Mutations in a nanobody designed against a bacterial sigma factor

The target was a bacterial RNA polymerase sigma factor.

Target sequence: MSKGHEKEKGNLNPDNTRQYDADSFNRLVLENQEKIYSLFRRMVASHDEADDLTQETFIKVYKNLSKFRRESAPFTWIYRIAVNTGINYLRRQKARQYIGLDSANLKSGDDVNHNSELTNRLLQKALKKISPKQQMVIILRSYQGLPFKEVANIMESTENAAKVNFSHALKSLKRVLENMGASYESM

Starting nanobody, numbered sequentially along the chain: QVQLQESGGGLVQAGGSLRLSCAASERISSFKAMGWFRQAPGREREFLAQITSKGDITYYAESVKDRTTISRDNAKNTVYLEMNNLNADDTGIYFCAAGKRRFSTKPDAYAYWGQGTQVTVSS

Backbone model:
């Protein structure tokens, strides 16, 4: 009998299950939407792309609220949906670039990004050159500030694997940044 | 240019209900989201509710969620706010806004604003 906590949480009765689901969704959006949007903004080029991915994530959360009520870690669950949504999007983008369907997905002439300093623009460009999973590990750990235990739960790995993957992702990012700096100076 | 016009404000008795409308000059389905805010005297604009253009997903500020409903009618190009069980703290100017970004409670996520409509709750 794992219901020792049920009476303490008995402020909601079974007849209010639909209202509880709506309250739960409202709270999840308010607590997480900026974090989820910020995660996608570091993965994609435009506000519209990040907004669309954010909406897709919360639509999926809404459709699966009954599963949410059974989760002991709702934060991890939302982030798994967001991570999978973002990785799948990036993989589709690379496939389209490979076959030339979206060659206009270029960074052509918009290098004067006005929302960041030059260093931030270089970092964002460098992030896009490493694998989607490496991007995600860096974003979750370095930009979102999540502990490795949480990163591992979100990425469905062990804590030790998350630490190793983060270390490898940082080395890859550093190498990309160095190549960008050396290439820039040789001009 | 997008124009938003609120109506339905005025004097309301404590315990009563508020029903506001917001007519848009363009199709409201073309925006990312529509929201309602309010501003009490001497305070900053406070988020109340948003409805998204896709999926008709609604969400509300915690302070008002139990007594507030946002809805829309695309055929009339109109967004509605209903709020029940009003009290003096609900007095203020109520604004309709059209959003550039879904799922945000911050005013800077909204590109277009109505002029606002005064609601006064009497005791």

All structures and effects on binding were computed, so they are plausible estimates rather than measurements.

(1) The first design combined T52L in CDR2 with R101H, S104N and T105Q in CDR3. Binder R101 had formed a salt bridge with target E34 and rested against target Y37 and H47. Binder S104 and T105 had only grazed the target around Q33, and binder T52 had no steady contact. Relative to the starting nanobody, the mutations greatly weakened the predicted association. No reliable binding arrangement emerged, and the loss could not be assigned to any one mutation.

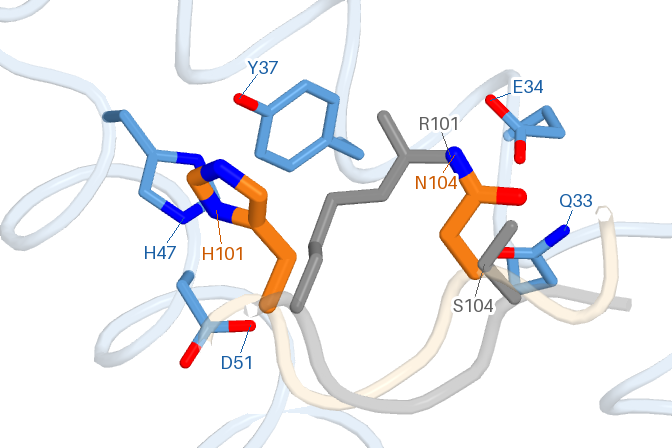
R101H and S104N overlaid on the earlier pose, with old side chains gray, new ones orange and target Q33, E34, Y37, H47 and D51 blue. Throughout, dashed lines are the polar contacts of just the one model drawn; some don't hold up in repeat predictions, and the text doesn't count them.

(2) G55T added a side chain to a CDR2 position that had made no steady target contact. Swapping in threonine left the nanobody a stronger predicted binder. Binder T55 formed a hydrogen bond to target Q55, probably giving the loop a polar anchor that glycine had lacked. This design became the running best.

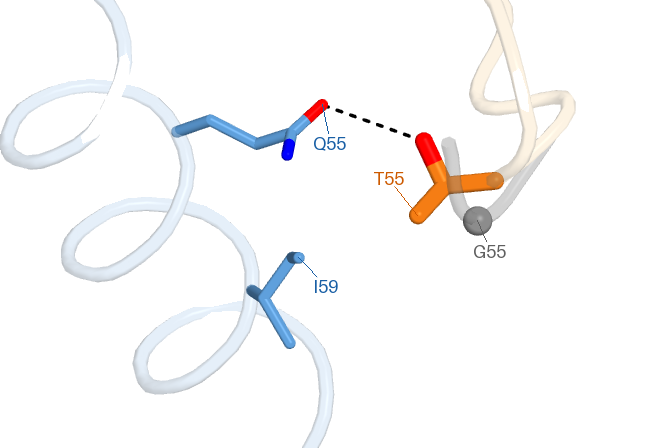
G55T beside target Q55 and I59.

(3) T55D and I57F in CDR2 were combined with R101S and K106R in CDR3. On the target, the old residues had respectively bonded to Q55, leaned on F25, engaged E34 and Y37, and lain against E34. The modelled interface was far less stable after these mutations. The nanobody could not be placed with confidence, leaving the individual effects unresolved.

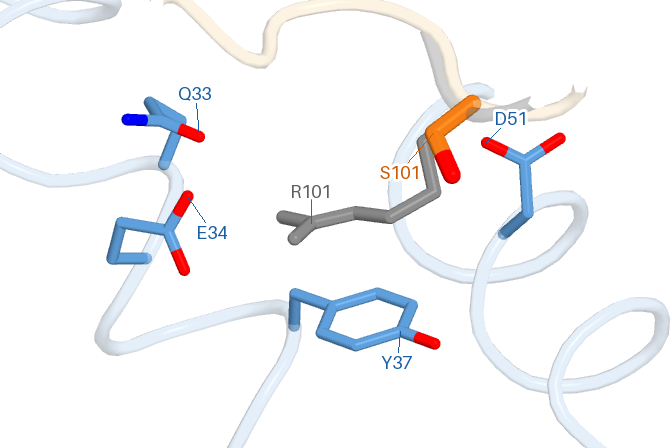
R101S overlaid on the earlier pose, near target Q33, E34, Y37 and D51.

(4) R102T replaced a CDR3 arginine that had formed salt bridges with target D51 and D52, a backbone hydrogen bond to D51, and polar and packing contacts with target Q55. Relative to the running best, it did not appreciably alter the predicted association. Threonine kept the backbone bond and the packing and added its own hydrogen bond to target D51, while binder T55 gained contact with target I59. These gains may have offset the lost salt bridges. The running best retained R102.

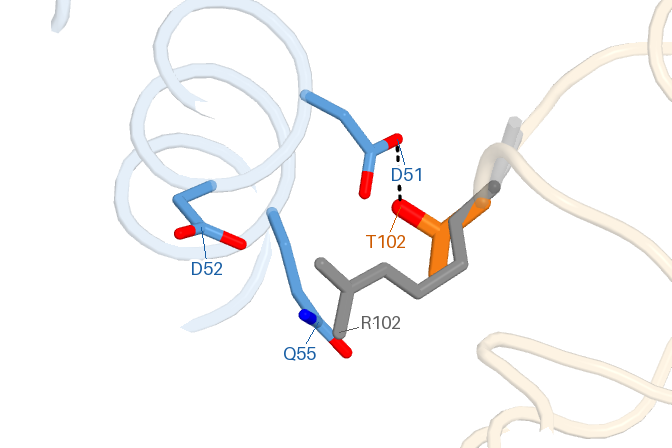
R102T beside target D51, D52 and Q55.

(5) This design carried T55L in CDR2 and R101N, F103P and S104A in CDR3. Binder F103 had nestled among target F25, V29, Q55 and F58. Binder T55 had bonded to target Q55, R101 had engaged target E34 and Y37, and S104 had brushed target Q33 and E34. Swapping in the set left a much weaker predicted binder, with no dependable pose. Lost aromatic packing, a lost salt bridge or proline's constraint on the backbone could each have contributed.

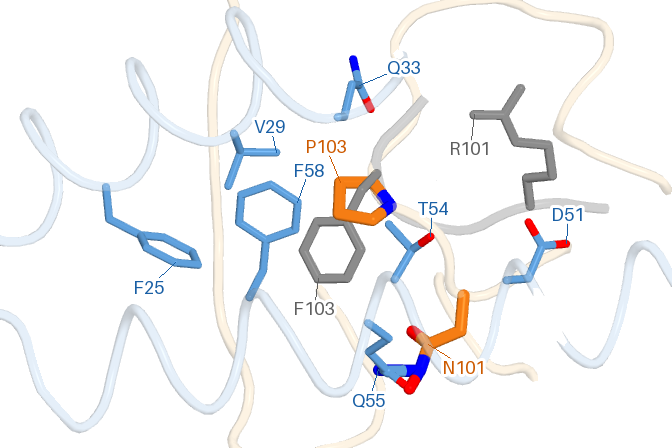
F103P and R101N with target F25, V29, Q33, D51, Q55 and F58.

(6) The CDR2 reversion T55G was combined with K100R, K106A and D108E in CDR3. Binder T55 had bonded to target Q55 and K106 had lain against target E34, whereas binder K100 and D108 had no persistent contacts. The interface was predicted to be far less stable afterwards, and its geometry was uncertain. Because the starting nanobody had docked with glycine at position 55, the reversion alone seemed an insufficient explanation.

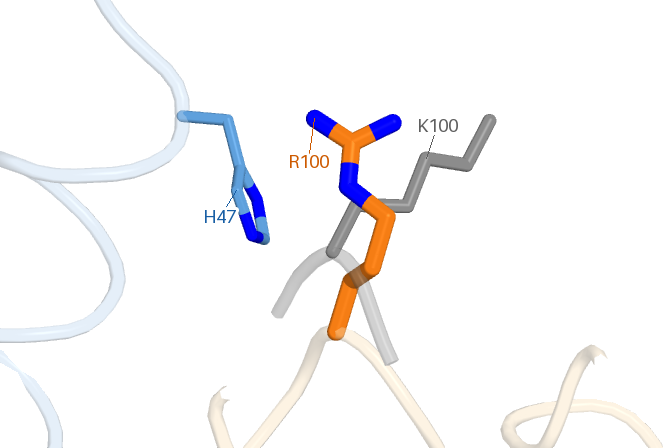
K100R near target H47.

(7) T105S removed a methyl group from a CDR3 residue that had only skimmed target L30 and Q33. Relative to the running best, it strengthened the predicted association. Serine formed hydrogen bonds to target Q33 through both backbone and side chain, perhaps because the smaller residue let the loop approach more closely while keeping a hydroxyl. T105S joined G55T in the running best.

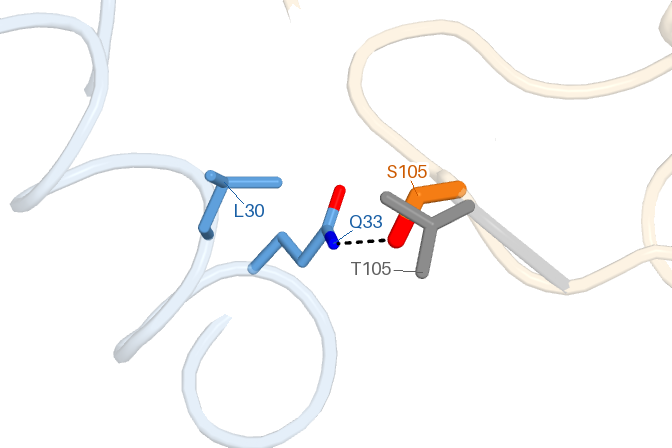
T105S beside target L30 and Q33.

(8) R102V placed valine at the CDR3 position where arginine had engaged target D51, D52 and Q55. The swap left the nanobody a far weaker predicted binder, without a reliable pose. Valine resembles the tolerated threonine in shape but lacks its hydroxyl. The contrast suggested that this acidic patch needed a hydrogen-bonding side chain, though not necessarily a charged one.

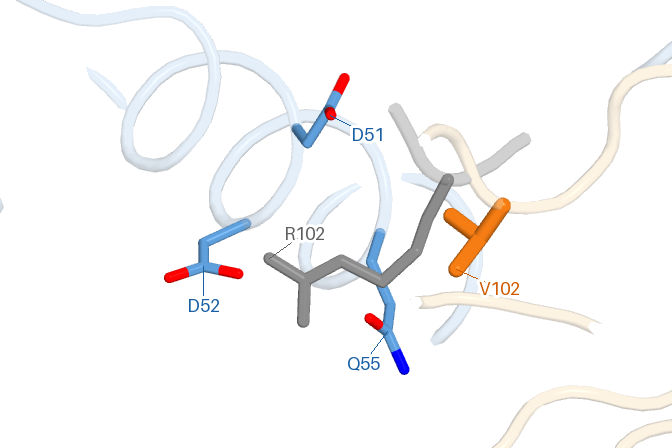
R102V beside target D51, D52 and Q55.

(9) I57K and Y59L in CDR2 accompanied R102V and S105G in CDR3. Binder I57 had touched target F25, and Y59 had covered target V29 and L30. Binder Y59 and S105 had both bonded to target Q33, while R102 had engaged target D51, D52 and Q55. The computed interface was much less stable, and no new contacts could be trusted. R102V had produced a large loss alone, so little could be inferred about its companions.

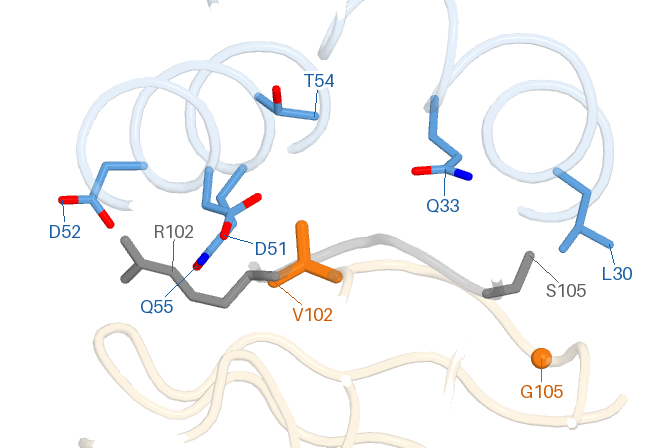
R102V and S105G with target L30, Q33, D51, D52 and Q55.

(10) R101N shortened and neutralized the CDR3 side chain that had paired with target E34 and rested on target Y37. Relative to the running best, it sharply weakened the predicted association. No convincing complex was obtained. Asparagine can donate hydrogen bonds, but it probably lacked the reach and charge to replace arginine here.

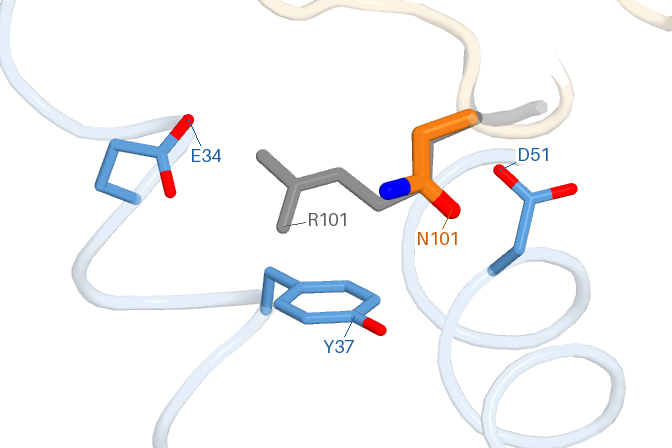
R101N overlaid on the earlier pose, near target E34, Y37 and D51.

(11) Y59I replaced the CDR2 tyrosine that had covered target V29 and L30 and bonded to target Q33. Swapping in isoleucine left an about equally good predicted binder. The hydrogen bond disappeared, but isoleucine kept both packing partners and also reached target F25. Hydrophobic coverage therefore appeared to be this position's main role. The running best kept Y59.

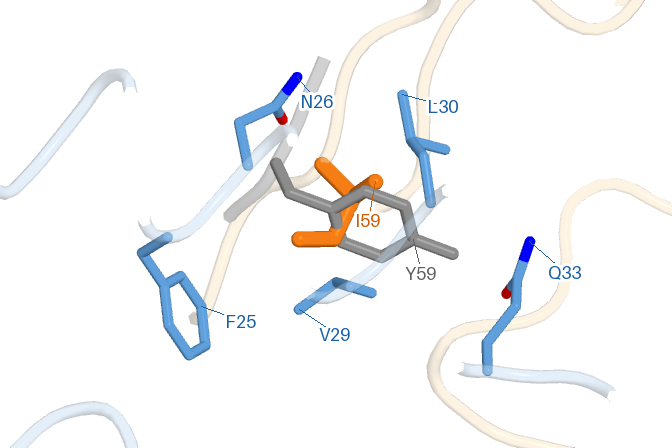
Y59I with target F25, N26, V29, L30 and Q33.

(12) F103N exchanged the CDR3 ring seated among target F25, V29, Q55 and F58 for a small amide. The interface after this mutation was predicted to be far less stable, and the nanobody had no well-defined placement. A short polar group was probably a poor match for this largely hydrophobic surface, where phenylalanine could exclude water.

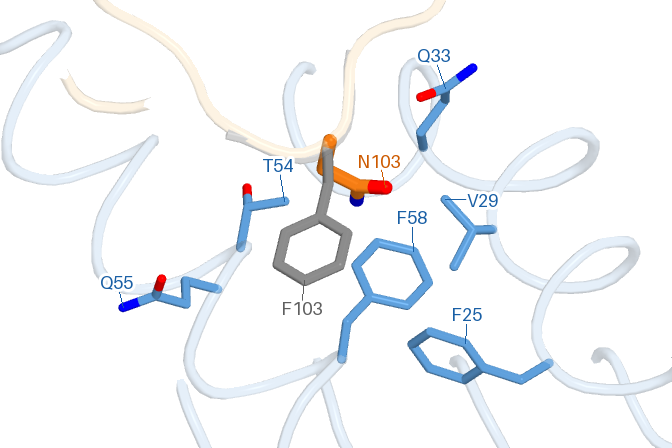
F103N overlaid on the earlier pose, near target F25, V29, Q55 and F58.

(13) R101F substituted an aromatic ring for the CDR3 arginine that had contacted target E34 and Y37. Relative to the running best, it greatly weakened the modelled association and gave no trustworthy pose. Phenylalanine could in principle pack against tyrosine but cannot pair with glutamate. Together with R101N, this suggested that neither bulk nor polarity could stand in for a long, positively charged side chain.

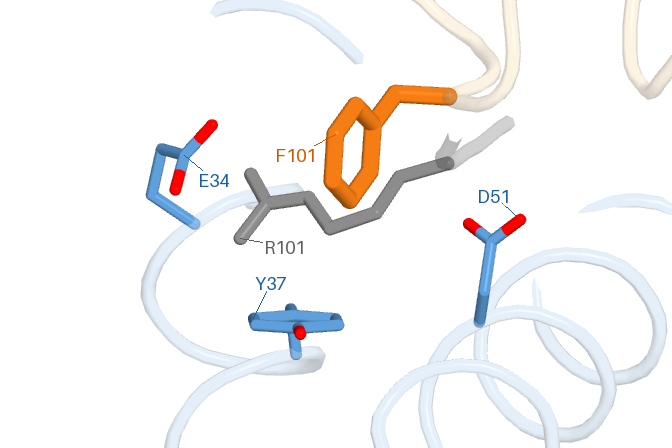
R101F beside target E34, Y37 and D51.

(14) R101S, S105F, K106R and P107V all fell in CDR3. Binder R101 had engaged target E34 and Y37, S105 had bonded to target Q33, K106 had touched target E34, and P107 had no steady partner. Swapping in these residues left a much weaker predicted binder that could not be positioned reliably. The changes at binder positions 101 and 105 were plausible causes, although this design isolated neither.

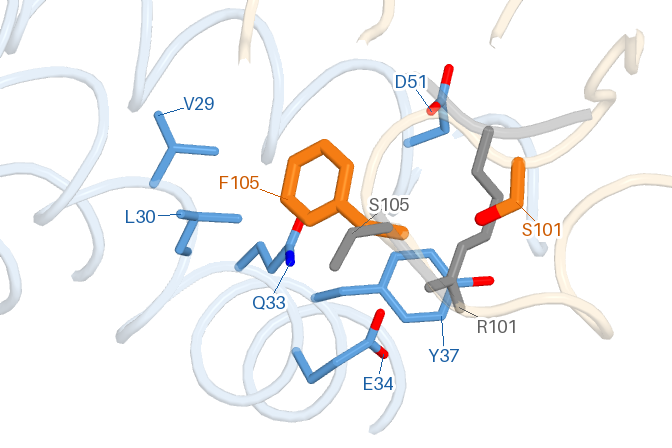
S105F and R101S overlaid on the earlier pose, near target L30, Q33, E34 and Y37.

(15) S105L replaced the CDR3 serine that had formed hydrogen bonds with target Q33. The modelled interface was far less stable afterwards, and its contacts could not be defined. Leucine removed the hydroxyl and added bulk. The order of preference, serine over threonine over leucine, suggested a tight, polar site.

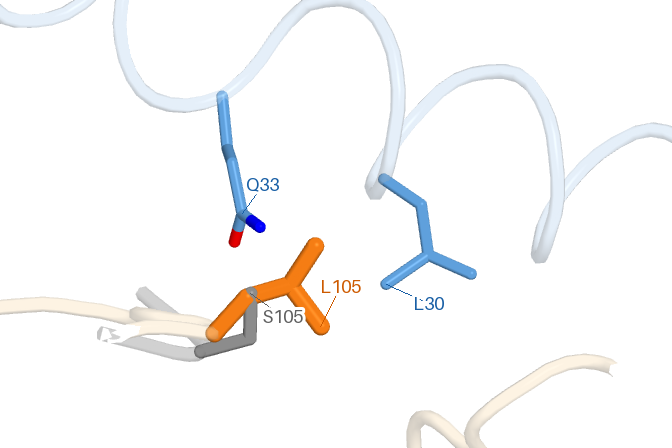
S105L overlaid on the earlier pose, near target L30 and Q33.

(16) T58K introduced a positive charge at a CDR2 position that had only brushed target F25. Relative to the running best, it left the predicted association essentially unaltered. Lysine made the same marginal contact, consistent with a side chain directed mostly toward solvent. It was not carried forward.

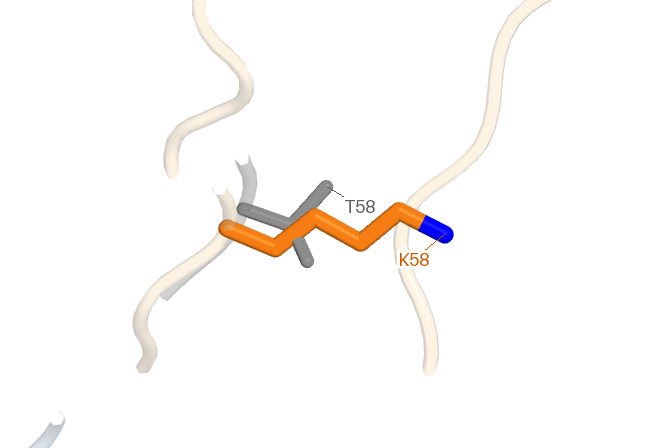
T58K, with no target residue close enough to be drawn.

(17) This design combined K32R in CDR1, T52V and S53M in CDR2, and P107E in CDR3. Binder K32 had formed salt bridges with target D48, D51 and D52. Binder T52 had grazed target Q55, while S53 and P107 had no steady target contacts. Swapping in the set left a stronger predicted binder, which became the running best. Binder R32 kept the bridges to target D48 and D51 and packed against D51, but lost the bridge to D52. Binder V52 remained marginal, and M53 and E107 found no steady partners. Elsewhere, binder T55, I57 and R101 gained packing against target I59, Y62 and D51, respectively. A closer overall fit may have explained the gain, but no single mutation could be credited.

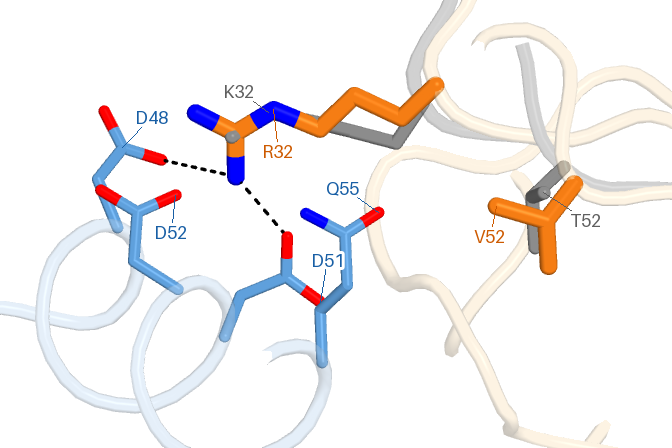
K32R and T52V with target D48, D51, D52 and Q55.

The best design overall carried K32R, T52V, S53M, G55T, T105S and P107E. It was predicted to bind far better than the starting nanobody, with a confidently modelled interface.

Final sequence: QVQLQESGGGLVQAGGSLRLSCAASERISSFRAMGWFRQAPGREREFLAQIVMKTDITYYAESVKDRTTISRDNAKNTVYLEMNNLNADDTGIYFCAAGKRRFSSKEDAYAYWGQGTQVTVSS

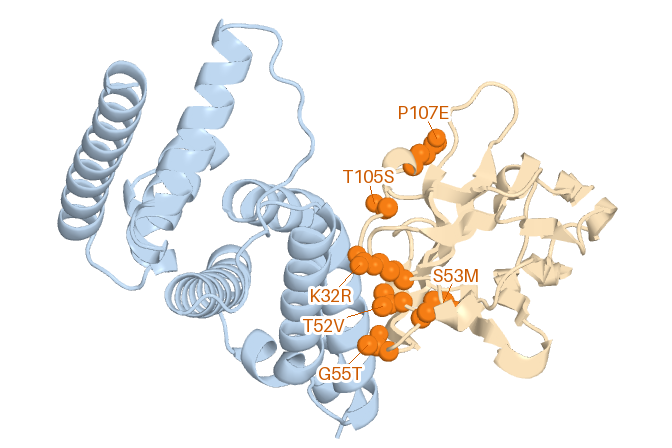
The final complex, with the target pale blue, the binder pale orange and side chains that differ from the start as orange spheres.

On this helical target surface, the predictions favored a binder anchored by CDR3. Binder position 101 was best served by arginine, which reached target E34 and Y37. Position 102 appeared to need a hydrogen-bond donor facing target D51, with arginine and threonine about equal. Position 103 favored a large hydrophobic ring against target F25, V29 and F58, and position 105 favored serine, small enough to bond closely with target Q33.

Around that core, the favored designs kept a positive residue at binder position 32, facing target D48 and D51, and hydrophobic surface at binder positions 57 and 59, covering target F25, V29 and L30. Threonine was preferred to glycine at binder position 55, where it first bonded to target Q55 and in the final complex lay against target I59. The predictions argued against neutral replacements at binder position 101, a nonpolar residue at 102, a small polar one at 103 and a bulky hydrophobic one at 105, since single mutations of each kind caused a large loss of predicted binding.